# Editing a minibinder against a bacterial acetyltransferase

The target is a bacterial acetyltransferase, a ribosomal protein N-acetylase.

Target sequence: MDISLELVSEKNAHEIYNFEIENRAYFEETLPSRGDEYYKTEIFYKIIKEIIEEQKCGQCYMYIIRDKSGKMVGRVNFFSIRNDETRTAELGYRIGKNENGKGYATEAVRMALEKGFKYYKFRRIEAGTSLDNRGSQRVLEKNGFVMTKRIENDMDVNGKWVDSLVFEKIMA

Starting binder: MSDLSPFKNYSDKSLEVIEELAFFYKDNEDKRRRLIKYIEDESGGDEEKAEALARMLKRAFFSEAQSVQHIISKHEEKK

Folding the sequences together gives this model.
């Protein structure tokens, strides 16, 4: 399958905004809302400009996922980067509502891990997902992550507390 | 306002970052209070550290909003 990862930039910012708007309701079914202010144009593009600058300083590396036609189908990101001796980053991803079940998440995570370990030189990559999200657990497992921890009532999603599973992959 | 009082003497730059982050939680007082306490606790009164923490949380928020809650929850478990 032919997907590409493209670093967040001013050129793709509008596509990211449209993706977030189009998928807001879908993501809010199972994930905490970012709230109405996040979706205001001036606020969103201010965040994008900040992210672009922080990428230059190695504080995050955030990508859009494109299918072979060039359409944005998701996001995959490195954040919470620790530049001390641990060289640890968190990895997160999202796939659009109409783009599920096509293997995009598994392949995008594989490609991100290659960048993370080989190019960015992370020693450890963490990822979290909810106990109830079997699909995300499977994506992480297929990519060689190992579950290390369950945290009870870790996050509040629409008034309901959910457990999280913490996964990690160590540089081979 | 009063929930940002620990940072009231910070530079406009640092305060703006903290305020913008807190504003994403304006409709959830418990989450906003916990967020502010996290920054206060982890920065230990150091303005540069507080700004860096707020920026880190904004990056997490943009990537995976649930990660902000995760970071705060882990801090609270240390207590």
């Amino acid at each position: 399958m032919d997907i590409s990862l493209e670093l967040v930039s001013e050129k793709n910012a509008h596509e990211i905004y449209n993706f977030e708007i189009e998928n807001r309701a879908y993501f809010e079914e199972t994930l905490p809302s970012r709230g109405d202010e996040y979706y205001k144009t001036e606020i969103f593009y201010k965040i994008i400009k900040e992210i672009i600058e922080e990428q230059k300083c190695g504080q995050c590396y955030m990508y859009i996922i494109r299918d072979k036609s060039g359409k944005m189908v998701g996001r995959v990101n490195f954040f919470s980067i620790r530049n001390d001796e641990t060289r640890t980053a968190e990895l997160g991803y999202r796939i659009g509502k109409n783009e599920n079940g096509k293997g995009y998440a598994t392949e995008a995570v594989r490609m991100a891990l290659e960048k993370g370990f080989k190019y960015y030189k992370f020693r450890r990559i963490e990822a979290g997902t909810s106990l109830d999200n079997r699909g995300s657990q499977r994506v992480l497992e297929k990519n060689g992550f190992v579950m290390t921890k369950r945290i009870e009532n870790d996050m509040d999603v629409n008034g309901k507390w959910v457990d999280s599973l913490v996964f990690e992959k160590i540089m081979a | 306002m009063s929930d940002l009082s620990p940072f009231k003497n910070y530079s406009d730059k640092s305060l703006e970052v903290i305020e913008e982050l807190a504003f994403f939680y304006k409709d959830n007082e418990d989450k906003r209070r916990r967020l502010i306490k996290y920054i206060e606790d982890e920065s230990g009164g150091d303005e540069e550290k507080a700004e860096a923490l707020a920026r880190m949380l904004k990056r997490a928020f943009f990537s995976e909003a649930q990660s902000v809650q995760h970071i705060i929850s882990k801090h609270e478990e240390k207590k």

All structures and binding outcomes here are computed predictions, and none has been measured.

## Mutant 1: S63N

Binder S63, in helix 3, lies against target N77 and F79. It hydrogen-bonds to N77 and, through its backbone, to target R34.

With S63N, the binder likely ranks far below the parent sequence. The model cannot place the mutant reliably. Asparagine is polar like serine but larger, so space may be tight here.

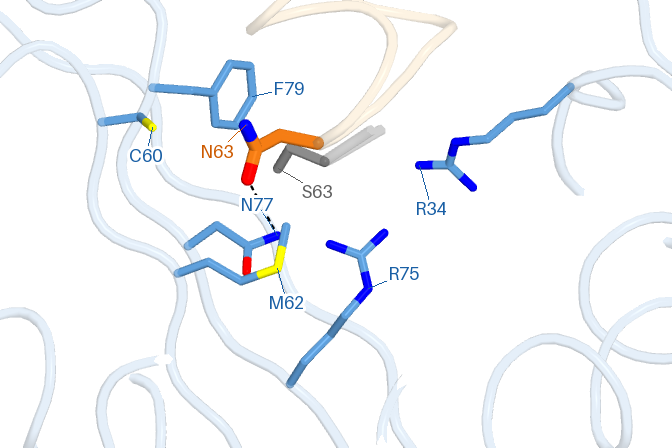
S63N near target R34, N77 and F79, with the old side chain gray, the new one orange and target residues blue. Only one of the repeated predictions is pictured each time, with dashes for its possible hydrogen bonds; the text follows the consensus of the predictions, so the two can differ.

## Mutant 2: F62L

Binder F62 sits in a largely hydrophobic pocket formed by target Y38, F44, I47, I48, I51, M62 and R75. Its backbone hydrogen-bonds to R34 and R75.

By the model's reckoning, the F62L mutant binds far more weakly than the parent sequence. No dependable complex emerges. Leucine is hydrophobic too, but probably cannot fill the pocket as the broad aromatic ring does.

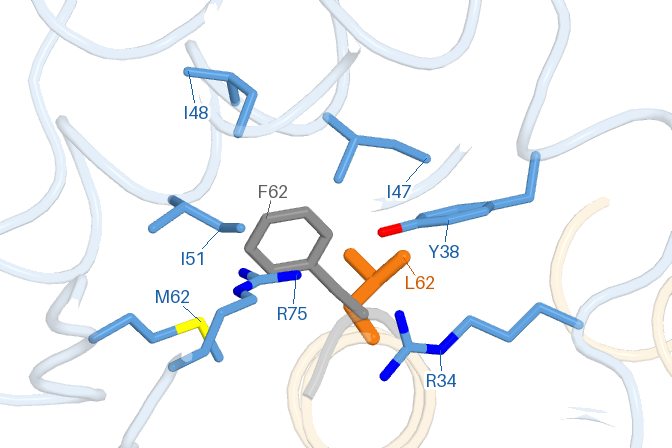
F62L among target Y38, I47, I48, I51, M62 and R75.

## Mutant 3: S73N

Binder S73, in helix 4, hydrogen-bonds to the backbone of target D154.

The predicted affinity with S73N is improved. Asparagine keeps that bond and adds one to the D154 side chain, and the longer reach of its amide plausibly explains the gain. S73N joins the parent sequence.

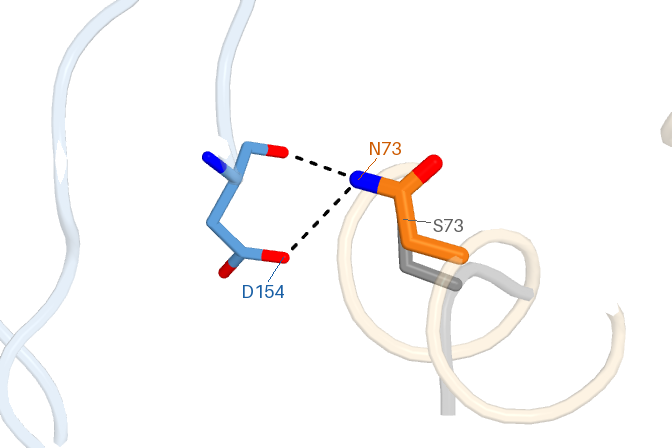
S73N beside target D154.

## Mutant 4: S63N with N73 present

In the updated parent sequence, binder S63 keeps its bonds to target R34 and N77 and touches M62 and F79.

Should this binder carry S63N, its affinity is expected to fall steeply. N63 gains a backbone bond to target R75 but loses the N77 bond. Nearby, binder A60, F61 and F62 lose contact with target F79, Y38 and R75, respectively, as though the larger residue unsettles its neighbours.

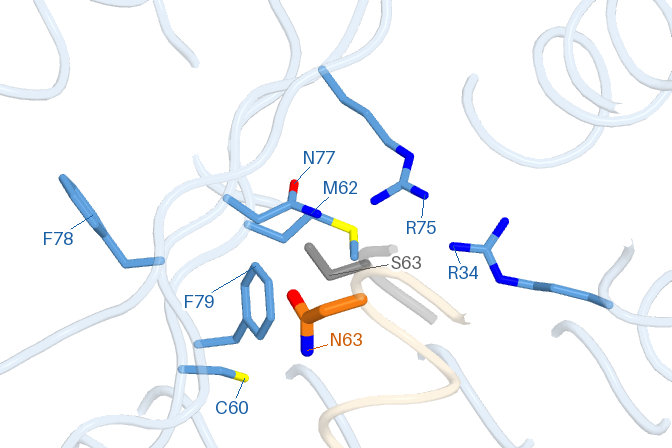
S63N with target R34, M62, R75, N77 and F79.

## Mutant 5: R59A and E64S

Binder R59, in helix 3, forms a salt bridge with target E54, hydrogen-bonds to target Q59 and touches I51 and C60. Binder E64, in the following loop, pairs with target R94, bonds to the Y93 backbone and meets F79 and G92.

With R59A and E64S, the binder likely ranks above the parent sequence. A59 retains only C60, and S64 merely grazes target R34 and R94. Binder R55 now touches target E54, and binder M56 reaches target S80.

Evidently those salt bridges are dispensable in the model. Smaller side chains may let the binder settle more comfortably, though neither edit can be credited alone. Both are carried forward.

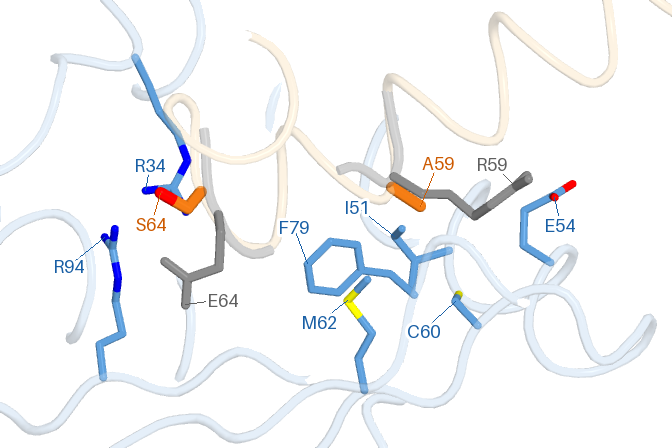
R59A and E64S with target R34, I51, E54, C60, F79 and R94.

## Mutant 6: F62R and A65L

Binder F62 fills the hydrophobic pocket, while A65, in helix 4, rests against target P32 and R34.

The model reckons this mutant a far weaker binder than the parent sequence and finds no trustworthy placement for it. Burying a charge in the pocket is probably costly, and leucine may add crowding at 65.

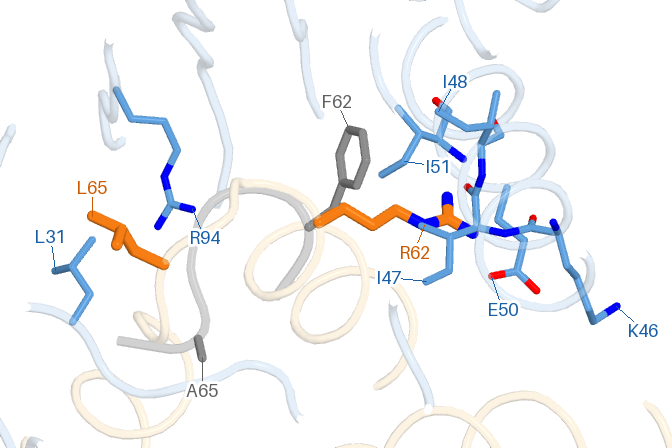
F62R and A65L, overlaid on the earlier design's pose, with target L31, I47, I48, I51 and R94.

## Mutant 7: K58E

Binder K58, in helix 3, forms a salt bridge with target E50.

Predicted affinity for K58E is severely compromised, and the binding mode becomes uncertain. The edit probably turns attraction into repulsion, at a spot where binder E20 already brings negative charge close to E50.

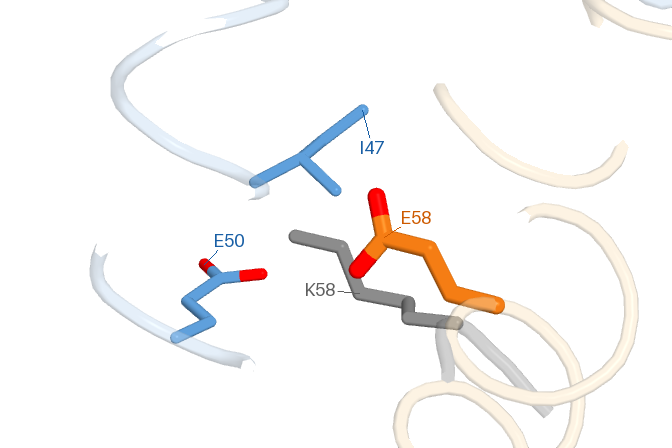
K58E near target I47 and E50.

## Mutant 8: E16H and M56Q

Binder E16, in helix 1, forms a salt bridge with target K46. Binder M56, in helix 3, leans on target S80.

If the binder carries E16H and M56Q, its modelled affinity drops sharply. H16 hardly reaches K46, while Q56 hydrogen-bonds to target Q59 and the I81 backbone. Binder K31 loses its salt bridge to target D156, and binder Q66 its bond to the D154 backbone. The new bonds apparently do not repay the losses, but either edit could be responsible.

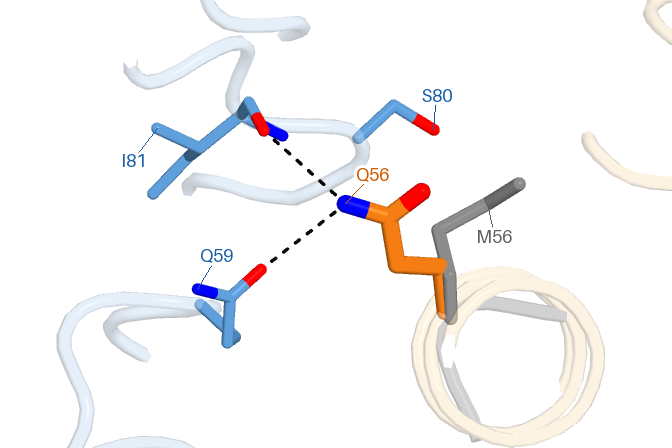
M56Q with target Q59, S80 and I81.

## Mutant 9: R55K and A65V

Binder R55, in helix 3, touches target E54, and binder A65 touches target P32 and R34.

With R55K and A65V, the binder is predicted to rank far below the parent sequence. Both positions keep their partners, and binder S67 gains a hydrogen bond to target E90, so the contacts do not explain the drop. Valine's branched side chain suits a helix less well than alanine, which may contribute.

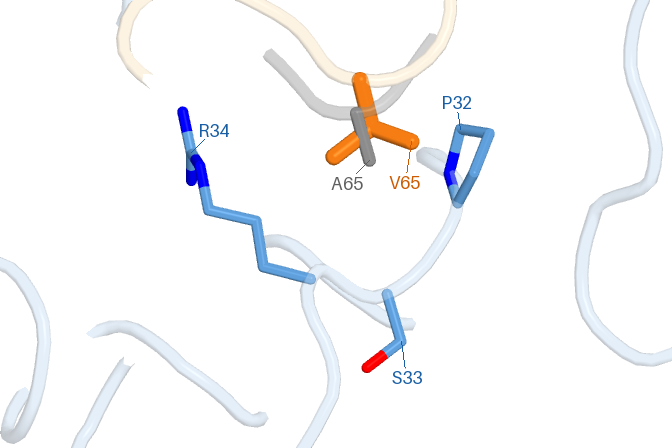
A65V against target P32, S33 and R34.

## Mutant 10: A59Y and E77K

Binder A59 touches target C60. Binder E77, in helix 4, forms a salt bridge with target K149.

By the model's estimate, this mutant binds much more weakly than the parent sequence, and its position on the target is unresolved. Tyrosine's rigid ring may not fit at 59, and lysine at 77 could repel K149. The two effects cannot be separated.

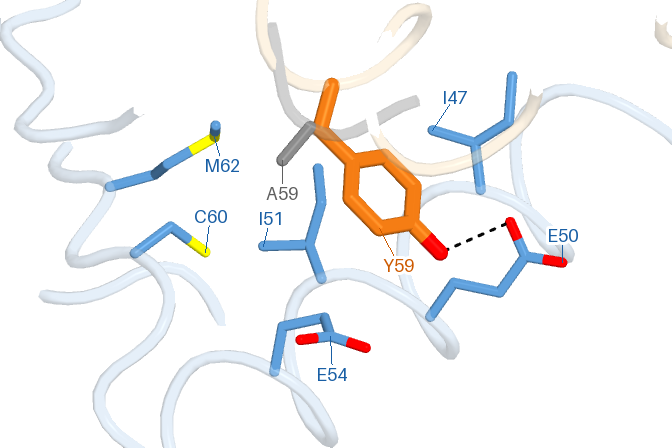
A59Y among target I47, E50, I51, E54, C60 and M62.

## Mutant 11: S63N with A59, S64 and N73 present

Binder S63 still bonds to target R34 and N77 and lies against F79, now with smaller residues nearby at 59 and 64.

Computed affinity for S63N is heavily compromised. N63 keeps both hydrogen bonds, so losing the N77 bond cannot be the general explanation. The binder's K31 salt bridge to target D156, A65 contact with R34 and Q66 bond to the D154 backbone all disappear. Across these backgrounds, a poor fit for the larger side chain is the likelier cause.

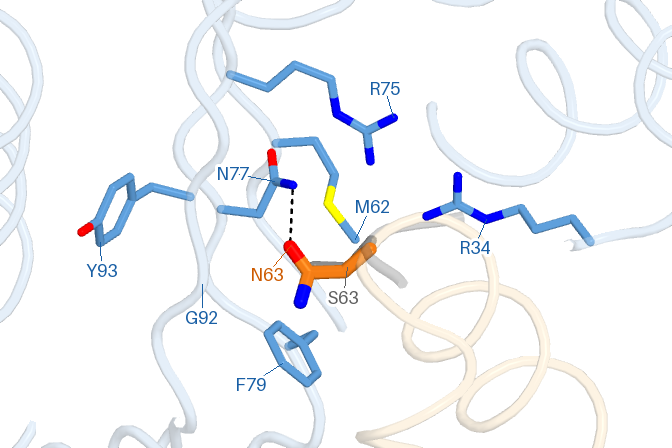
S63N with target R34, R75, N77, F79, G92 and Y93.

## Mutant 12: I71N and E77R

Binder I71, in helix 4, only brushes target S80, while binder E77 pairs with target K149.

Should the binder carry I71N and E77R, its affinity is predicted to fall a long way. No reliable complex is found. Like lysine, arginine at 77 would face a positive charge. Replacing isoleucine with a polar residue might also loosen the binder's own fold.

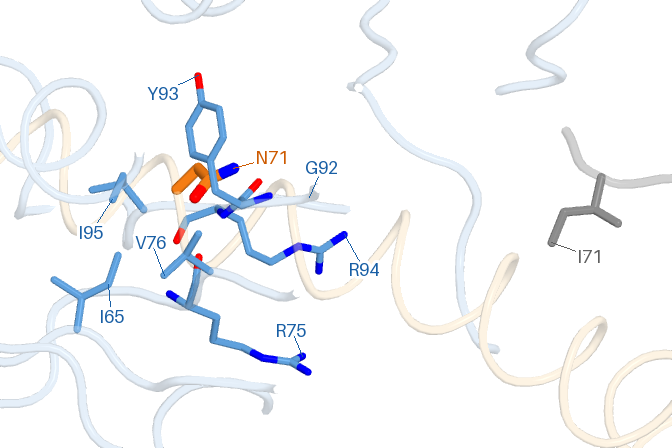
I71N, overlaid on the earlier design's pose, with target R75, V76, G92, Y93 and R94.

## Mutant 13: F23W and F24W

In helix 1, binder F23 touches target E37, and F24 spans target E37, Y38, I43 and I47.

With both tryptophans, the binder likely ranks below the parent sequence. W23 keeps E37, but W24 retains only I47. Binder E77 gains contact with target I151, while binder K31 loses its D156 salt bridge. The larger rings seem to fit this patch less closely, though their effects are not isolated.

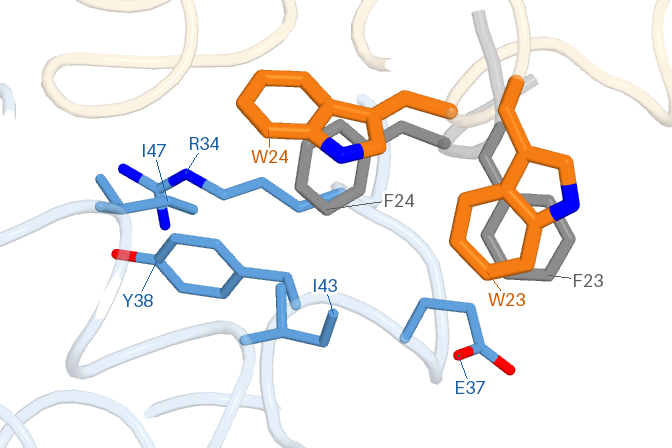
F23W and F24W near target E37, Y38, I43 and I47.

## Mutant 14: M56F

Binder M56 lies against target S80.

The model judges M56F a far weaker binder than the parent sequence. F56 still touches S80, but binder Q66 loses its bond to the target D154 backbone, as in the mutant containing M56Q. Methionine's flexible, nonpolar chain may suit this spot, although the contacts say little about why the drop is so large.

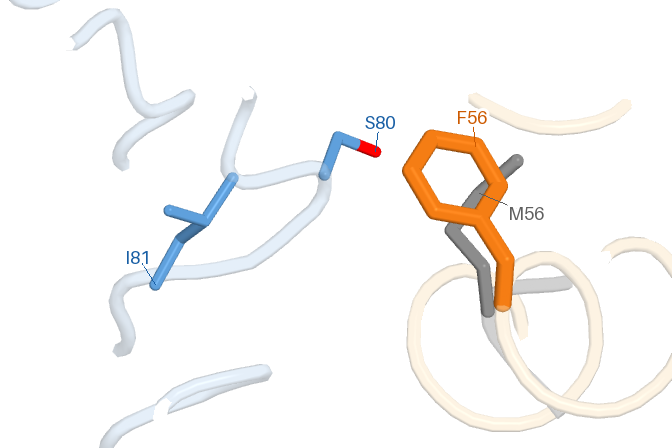
M56F beside target S80 and I81.

## Mutant 15: E20L and F61H

Binder E20, in helix 1, forms a salt bridge with target K46 but lies near the like-charged E50. Binder F61, in helix 3, rests against target R34 and Y38, with a backbone bond to R34.

Predicted affinity for this pair is badly compromised, and the model settles on no convincing arrangement. Leucine removes the repulsion but also the salt bridge, while histidine offers a smaller, more polar ring. Either change could account for the result.

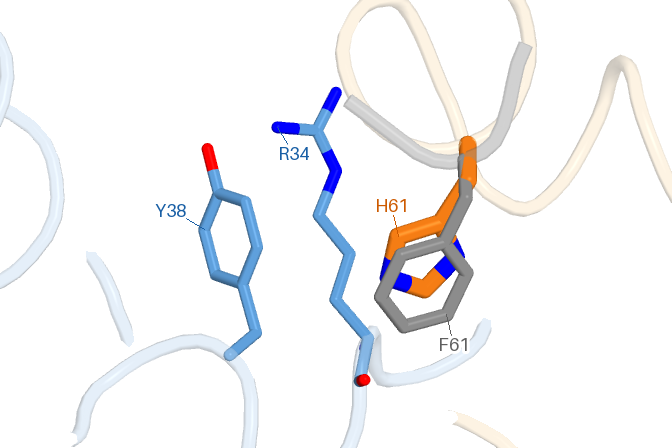
F61H beside target R34 and Y38.

## Mutant 16: F62D and Q66R

Binder F62 occupies the pocket. Binder Q66, in helix 4, touches target P32 and M155 and hydrogen-bonds to both the backbone and side chain of D154.

If the binder carries F62D and Q66R, its affinity is expected to plunge. The complex cannot be modelled with confidence. Aspartate would leave the pocket underfilled and bury a charge, probably enough to mask any effect of Q66R.

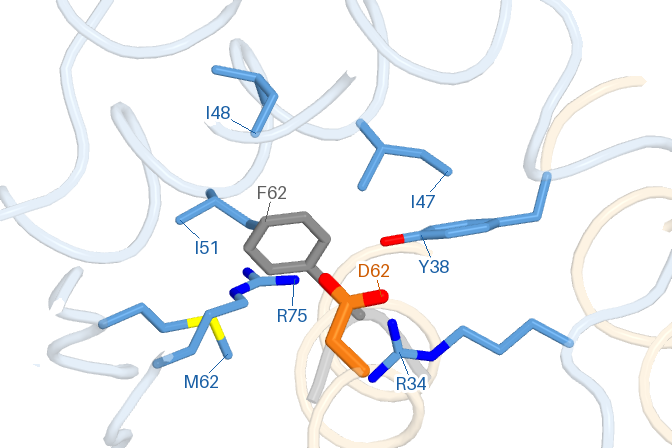
F62D among target Y38, I47, I48, I51, M62 and R75.

## What this target wants

The best design is mutant 5, carrying R59A, E64S and S73N. It has a confidently modelled interface and is predicted to bind far better than the starting binder.

Final sequence: MSDLSPFKNYSDKSLEVIEELAFFYKDNEDKRRRLIKYIEDESGGDEEKAEALARMLKAAFFSSAQSVQHIINKHEEKK

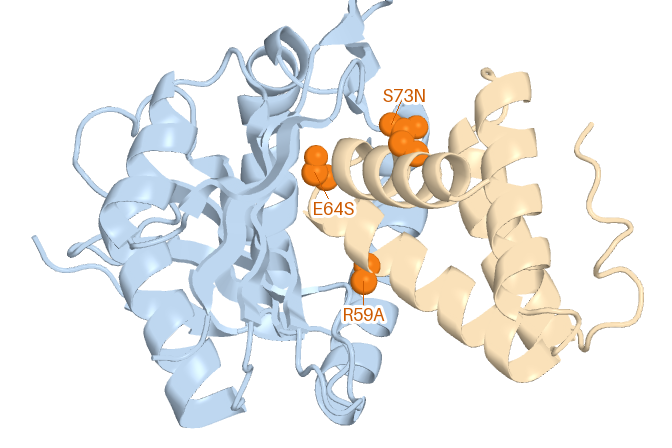
The final complex, with the target pale blue, the binder pale orange and side chains that differ from the start as orange spheres.

The predictions favor a centre built on binder F62, filling the target's hydrophobic pocket, and a small serine at 63 beside target N77 and F79. Backbone bonds from binder residues 61 to 63 hold target R34. Around this centre they favor methionine at 56 and, on the evidence of paired edits, phenylalanines at 23, 24 and 61 and small residues at 59, 64 and 65.

Further out, they favor polar partners for target D154: asparagine at binder position 73, alongside Q66 and the untested H70. They also favor a positive charge at 58 facing target E50 and, less certainly, acidic residues at 16 and 20 facing K46 and at 77 facing K149.

The predictions argue against shrinking or charging position 62, enlarging 63, and setting like charges opposite each other. Extra bulk or an extra hydrogen bond helps little if the surrounding contacts suffer.